Mutating a helical minibinder against a bacterial nucleotide hydrolase

The starting design is a 64-residue minibinder that lays three helices against a largely helical patch on a putative bacterial 2'-deoxynucleoside 5'-phosphate N-hydrolase 1.

Target sequence: MQMYFAASIAGGRNFLPTYQRMADHIKELGHAVLTEHIVAPDVWHQESGLTPEQIYQRDVIWLQQADGVIAEVSNPSLGVGYEICYALFLAKPVLCLYHESVLLSRMILGNHRPGLRLCAYQQAEEWQKAIELFLQDCTQSPGSEPSTTVRPARV

Starting binder: GRRELSDVEREFVEFMAEFMGMDEEQAVEMFFNMLDNAEKNGYSPEEIDDMLEMMIEFMAEFSN

Folding the sequences together gives this model.
Amino acid sequence: MQMYFAASIAGGRNFLPTYQRMADHIKELGHAVLTEHIVAPDVWHQESGLTPEQIYQRDVIWLQQADGVIAEVSNPSLGVGYEICYALFLAKPVLCLYHESVLLSRMILGNHRPGLRLCAYQQAEEWQKAIELFLQDCTQSPGSEPSTTVRPARV
Amino acid sequence: GRRELSDVEREFVEFMAEFMGMDEEQAVEMFFNMLDNAEKNGYSPEEIDDMLEMMIEFMAEFSN
């Protein structure tokens, strides 16, 4: 499958090693990552030659091609929020991962939307398992509806 | 036929056009394409408005 990995560029470079491990884990499980540039150390140079319209058009094409979206949302970002909304309206399944130490927007925490899965993590094993289960559900059938939320958030 | 945009839908389209640096006309077209997909997938008008408000709030947090 082809996955759209969404993560903050502007505020998230301290999380770059985590983003890299998440993208690597998706590929180790046998799936492609459309948005590999997000985890590149030189992402600002790779995009410096593009207009805002060109960047947007590329990202929309990738969202349309994607079988699902995996978003790291510990650092809020305009682009990531837009990508999540667009993906859900395209009926793409979305997994949002966030570190449990971070305050997440009340709107995201309070939403129980079809196709949107939230997973708090503290340890790498937690987001690894979440990604694995999410990809497993995506590969069973394109257009398969998630019927129930199986992982309650820890409170 | 294109219907009139609600206040929240207009705010989303204007924010999106300004943030992305694109024509307002393109943003409106893209927005209606998004709505068509949401309706096809069973989102109610209330659920759509809630999602748009969430996205506007999320995007506004980054802008500041």

The binder's first helix rests on target Leu78 and Tyr82, and its second crosses Tyr56, Tyr86, Phe89 and Leu90. The third runs from target Phe89 and Arg113, over Gly81 and Cys85, to Pro76. Methionines and phenylalanines make most of the contacts.

All structures and binding effects here come from computer modelling, with nothing measured. Each trial is compared with the parent, meaning the best design so far. Mutated positions always belong to the binder.

Trial 1 changes alanine 38 to methionine, where the small second-helix residue sits against target Phe89. The mutation is predicted to destabilize the complex, and the variant cannot be placed reliably. There is probably too little room beside the ring for a long side chain.

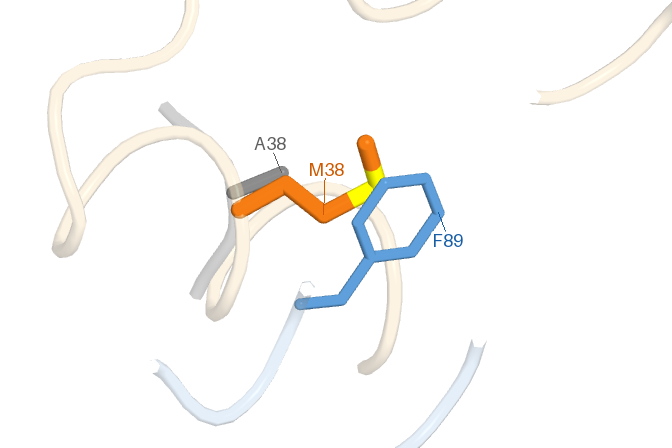
Alanine 38 to methionine beside target Phe89, overlaid on the parent's pose, with the old side chain gray, the new one orange and target residues blue. In every panel, a dashed line is a polar contact in that particular model; the text follows the consensus of the predictions, so the two can differ.

In trial 2, phenylalanine 58 to serine removes a third-helix ring that lies on target Gly81 and Ile108. The predicted effect is neutral, so the parent stays. Ser58 touches target Met107, binder Glu47 gains a salt bridge to target Arg113, and binder Leu52 leaves Phe89. The new ion pair may offset the lost packing.

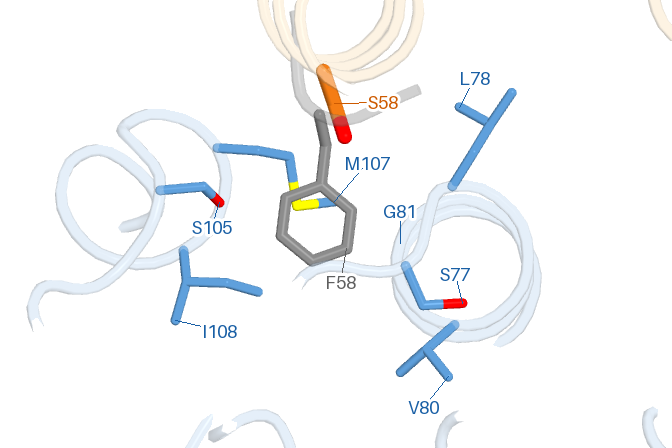
Phenylalanine 58 to serine, with target residues including Gly81, Met107 and Ile108.

Trial 3 takes methionine 54 to tyrosine, at a third-helix site touching target Met107 and Asn111. It is predicted to be tolerated, without a gain. The tyrosine contacts Ile108 and Asn111 and hydrogen bonds to the Ile108 backbone, apparently an even trade for the methionine's packing.

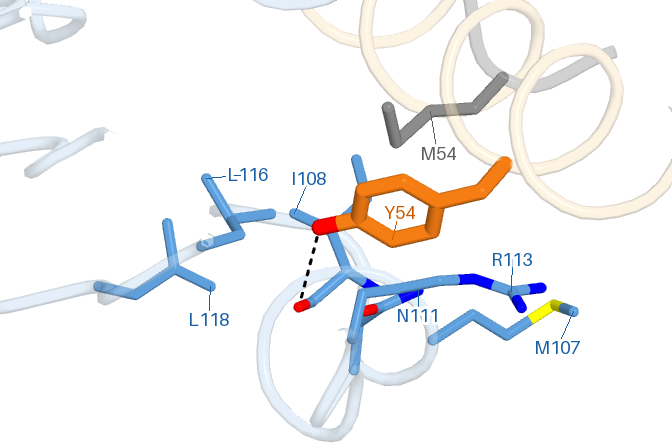
Methionine 54 to tyrosine near target Met107, Ile108 and Asn111.

On the first helix, trial 4 swaps phenylalanine 19 to isoleucine against target Leu78. The variant runs level with the parent in silico. Isoleucine reaches the same leucine, which suggests that this contact does not depend on an aromatic ring.

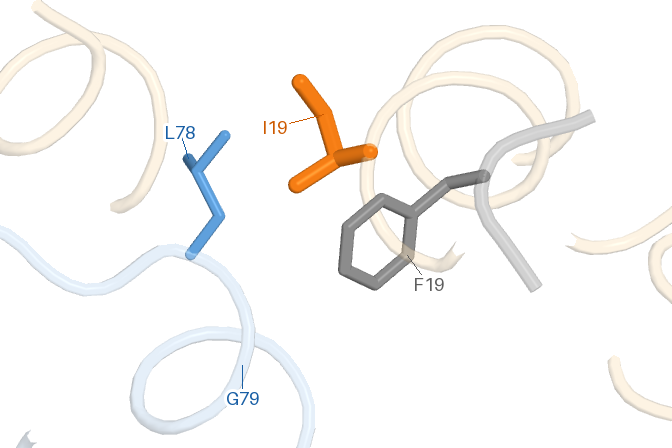
Phenylalanine 19 to isoleucine by target Leu78 and Gly79.

Trial 5 is methionine 55 to glutamate, midway along the third helix, where the methionine covers target Gly81 and Cys85. This is predicted to diminish binding, and no dependable pose emerges. A carboxylate here would likely shed its water without finding a positive partner, a poor exchange for nonpolar packing.

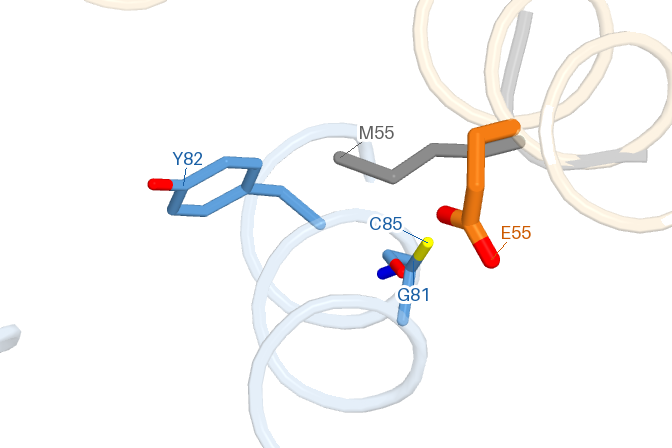
Methionine 55 to glutamate, overlaid on the parent's pose, with target Gly81, Tyr82 and Cys85.

Near the end of that helix, trial 6 changes glutamate 61 to tryptophan. The glutamate only grazes target Ser105. Predicted binding is essentially unchanged, although the indole spreads over target Pro76, Val102, Leu104 and Ser105, and binder Phe58 reaches Ile84. Extra contact at this edge seems to be worth little.

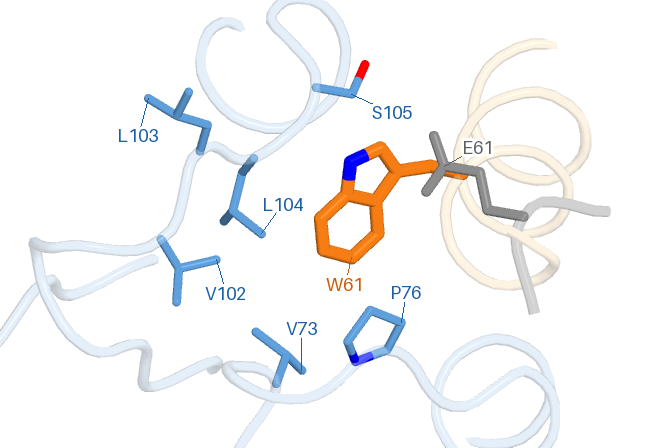
Glutamate 61 to tryptophan among target Pro76, Val102, Leu104 and Ser105.

Trial 7 combines asparagine 37 to histidine with phenylalanine 62 to tyrosine. Asn37, on the second helix, touches target Leu90, while Phe62, on the third, lies across Pro76, Ser77 and Leu78. Together they are predicted to boost binding, and this variant becomes the parent.

His37 keeps Leu90, adds Tyr86 and hydrogen bonds to target Gln64, whereas Tyr62 retains only Pro76. Binder Gln26, Ile48 and Met55 also pick up target Glu53, Phe89 and Ile84, respectively. Both new rings can pair packing with polar interactions, but this trial cannot divide the credit between them.

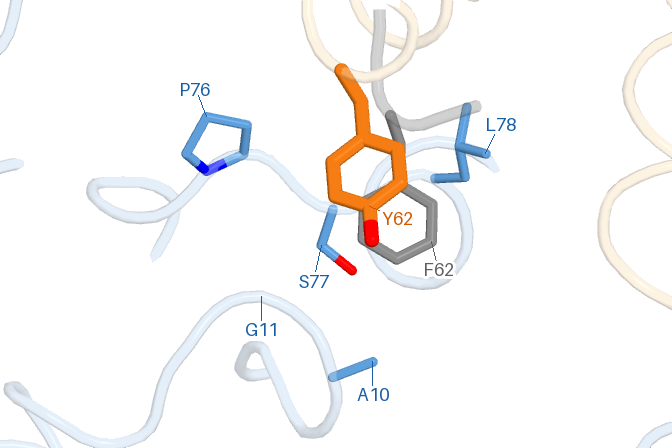
Phenylalanine 62 to tyrosine near target Pro76, Ser77 and Leu78.

With methionine 34 to glycine, trial 8 removes a second-helix side chain that meets target Cys85, Tyr86 and Phe89. The predicted effect is strongly negative, and the binder's placement becomes uncertain. Glycine probably leaves a gap in this hydrophobic cluster and may also loosen the helix.

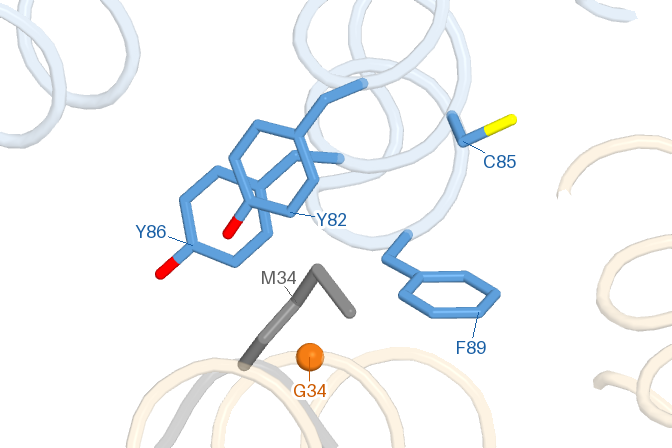
Methionine 34 to glycine, with target Tyr82, Cys85, Tyr86 and Phe89.

Trial 9 makes two third-helix mutations, methionine 51 to asparagine and methionine 59 to leucine. Met51 lies against target Leu88, Phe89 and Arg113, and Met59 against Leu78. The pair underperforms in silico and yields no trustworthy pose. A short polar amide on a mostly greasy surface is the likelier cause, though the branched leucine could contribute.

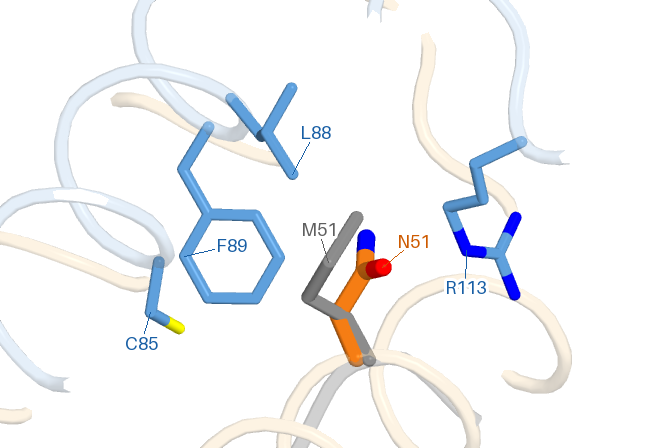
Methionine 51 to asparagine, overlaid on the parent's pose, with target Cys85, Leu88, Phe89 and Arg113.

In the loop after the first helix, trial 10 changes glycine 21 to aspartate, just within reach of target Pro52. The complex is predicted to be about as stable as before. The aspartate also only brushes Pro52, and binder Gln26 loses its contact with target Glu53. The added charge presumably stays in solvent.

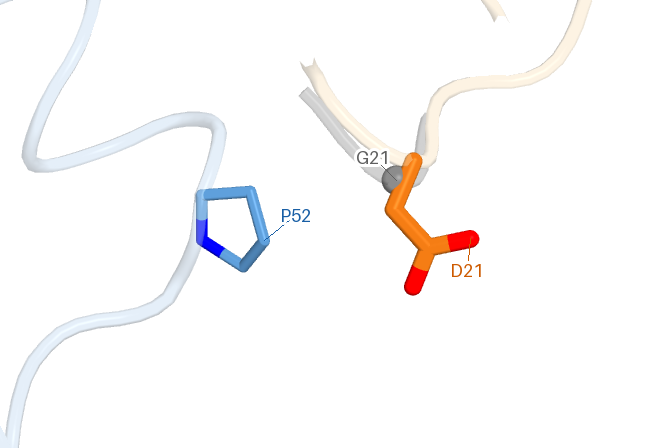
Glycine 21 to aspartate next to target Pro52.

Trial 11 pairs glutamate 47 to isoleucine with methionine 51 to serine, a turn apart on the third helix. Glu47 skims target Arg113, and Met51 contacts Leu88, Phe89 and Arg113. The combination is predicted to be damaging, with no reliable binding arrangement. As in trial 9, a small polar residue at 51 may leave Leu88 and Phe89 poorly covered, but losing the acid near Arg113 could matter too.

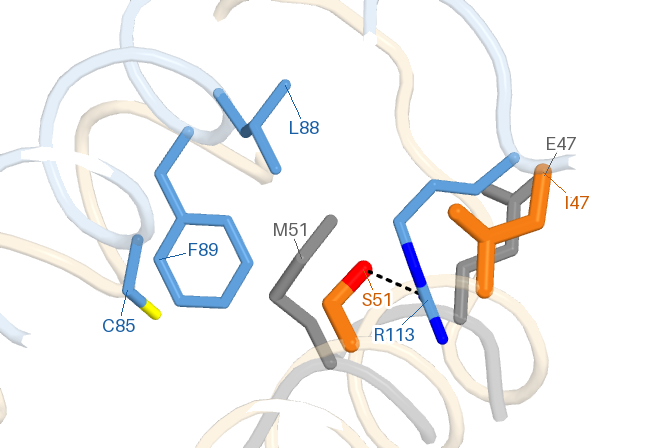
Methionine 51 to serine and glutamate 47 to isoleucine, with target Leu88, Phe89 and Arg113.

Trial 12 changes methionine 34 to glutamine, again at the site on target Cys85, Tyr86 and Phe89. It is predicted to destabilize the complex severely, and the pose is unresolved. Glutamine is nearly methionine's length and suits helices, so together with the glycine result this points to a need for nonpolar bulk.

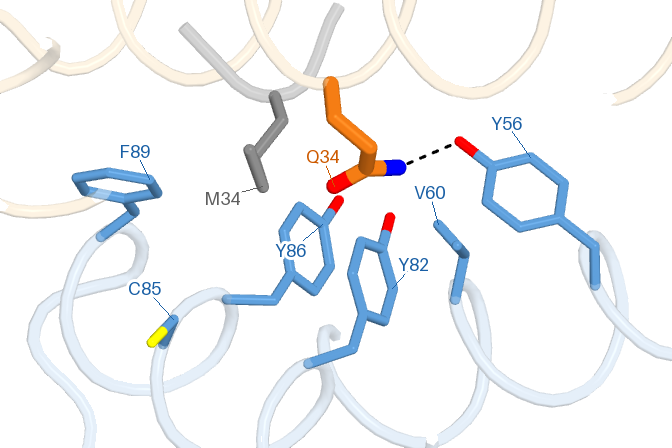
Methionine 34 to glutamine, with target residues including Cys85, Tyr86 and Phe89.

In trial 13, histidine 37 to serine replaces the ring that hydrogen bonds to target Gln64 and touches Tyr86 and Leu90. The predicted effect is negligible, and the parent keeps its histidine. Serine holds only Leu90, and several contacts elsewhere go, including a hydrogen bond from binder Glu57 to target Ser105. The Gln64 bond therefore looks dispensable, and a weak explanation for the gain in trial 7.

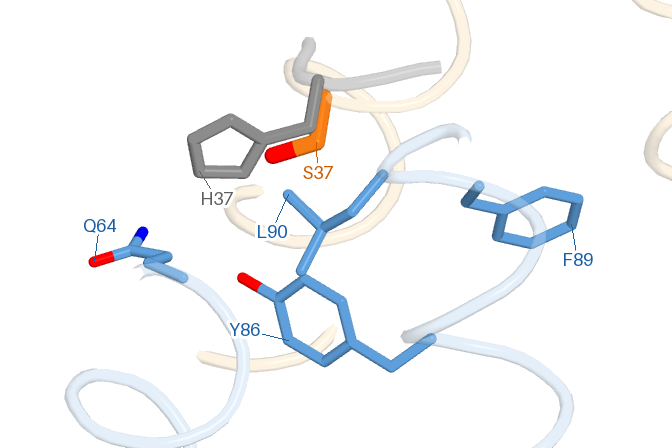
Histidine 37 to serine near target Gln64, Tyr86 and Leu90.

Trial 14 takes methionine 30 to glutamate, where the second helix passes target Tyr56. The mutation is predicted to be advantageous and is carried forward. Glu30 still lies against Tyr56 and adds a hydrogen bond to target Gln57. Farther off, binder Met51 gains Cys85 and Phe58 gains Ser77 and Leu78, while a few other contacts lapse. This site probably suits glutamate because its carbons can cover the ring while its tip finds a polar partner, which position 55 seems to lack.

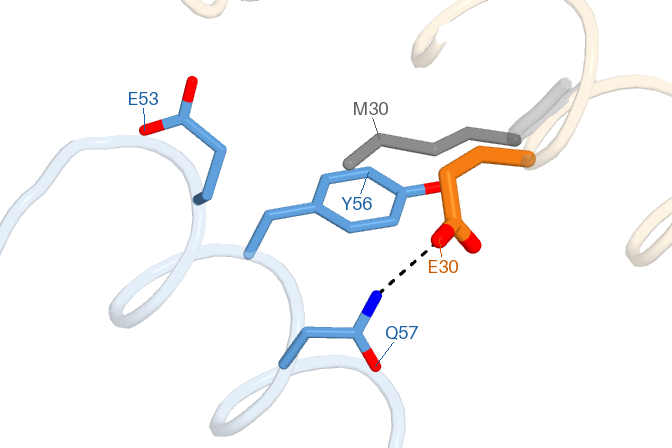
Methionine 30 to glutamate beside target Glu53, Tyr56 and Gln57.

At the end of the first helix, trial 15 changes methionine 20 to histidine, against target Tyr56 and Tyr82. The variant outperforms the parent in silico and takes its place. Histidine touches the same two tyrosines, so the contacts alone do not explain the gain. A flat, partly polar ring may simply fit them better than a flexible chain.

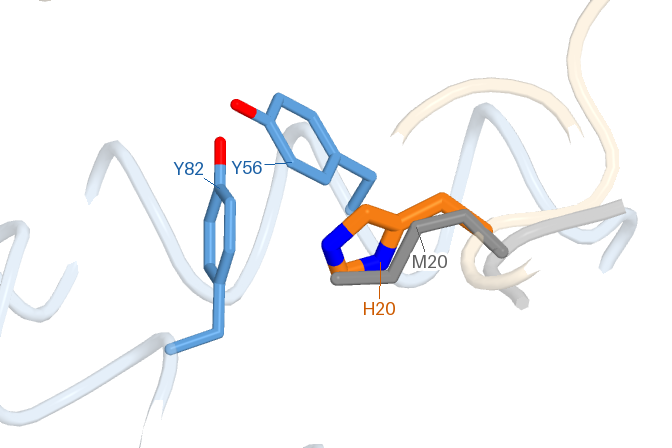
Methionine 20 to histidine with target Tyr56 and Tyr82.

One turn earlier, trial 16 changes methionine 16 to tyrosine, where the methionine rests on target Tyr82. This is predicted to diminish binding sharply. The binder shifts, and Tyr16 instead touches and hydrogen bonds to target Tyr86. Binder His20 and Tyr43 gain hydrogen bonds too, but Phe12 leaves target Tyr82 and Phe19 leaves Leu78 and Gly79. The bulky ring appears to push the first helix off its seat, at a cost the new bonds do not repay.

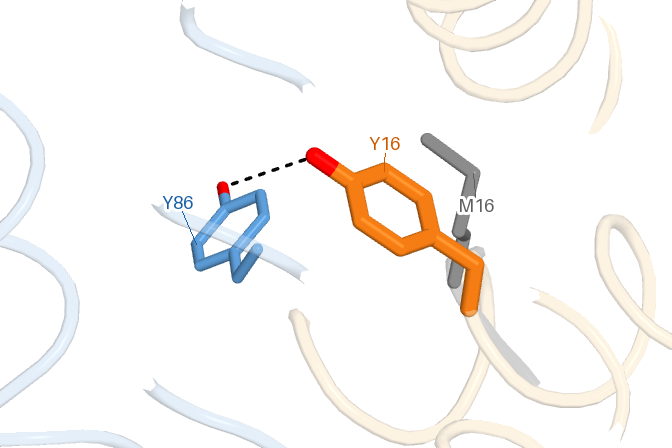
Methionine 16 to tyrosine by target Tyr86, with the parent binder overlaid on the new pose.

Trial 17 is leucine 35 to lysine, at a second-helix position with no consistent target contact. The predicted effect is positive, and the mutation is kept. Lysine makes no lasting contact either, and binder Met54 loses target Met107, so the interface offers no clear explanation. An effect on the binder's own fold or surface charge is possible.

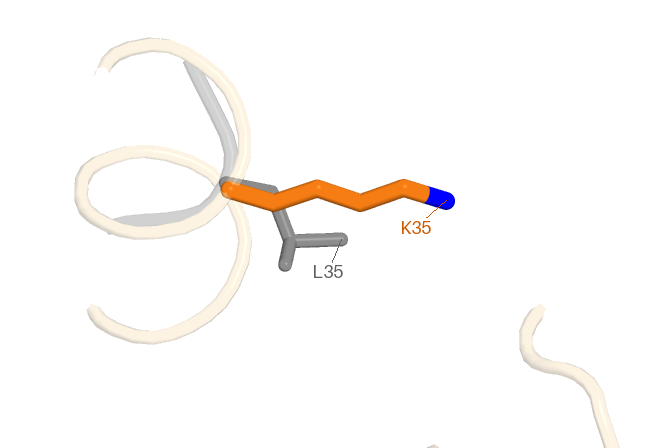
Leucine 35 to lysine, with no target residue close enough to be drawn.

That variant is the best design overall. It carries His20, Glu30, Lys35, His37 and Tyr62, has a confidently modelled interface, and is predicted to bind far better than the start.

Final binder: GRRELSDVEREFVEFMAEFHGMDEEQAVEEFFNMKDHAEKNGYSPEEIDDMLEMMIEFMAEYSN

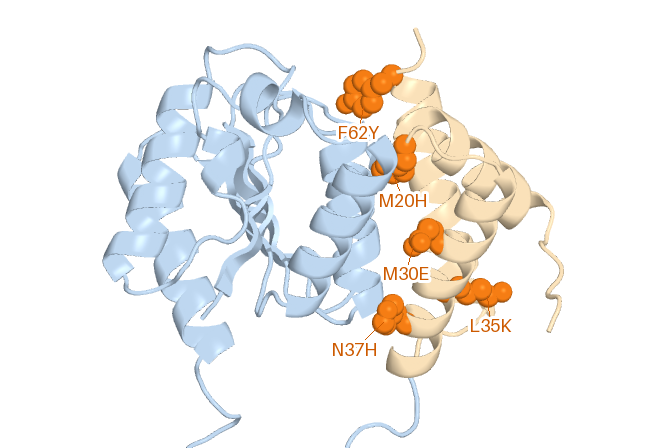
The final complex, with the target pale blue, the binder pale orange and the side chains that differ from the start shown as orange spheres.

For this target, the predictions favor nonpolar cover along the helix bearing Gly81, Tyr82, Cys85, Tyr86 and Phe89. Binder Met34 is the clearest anchor, supported by Met55 and probably Met51, which was only changed alongside other positions. Avoid polar replacements at these sites and glycine at 34. Fit also seems to matter: keep position 38 small against target Phe89, and keep methionine over tyrosine at 16, against Tyr82.

Around that core, the predictions favor side chains that combine packing with polarity. These are histidine at 20 on target Tyr56 and Tyr82, glutamate at 30 reaching Gln57, and His37 with Tyr62 as a pair, though serine also serves at 37. Away from the interface, lysine is preferred to leucine at 35. Positions 19, 21, 54, 58 and 61 each accept the substitution tried with no predicted gain, so added contacts or hydrogen bonds alone are a poor guide to improvement here.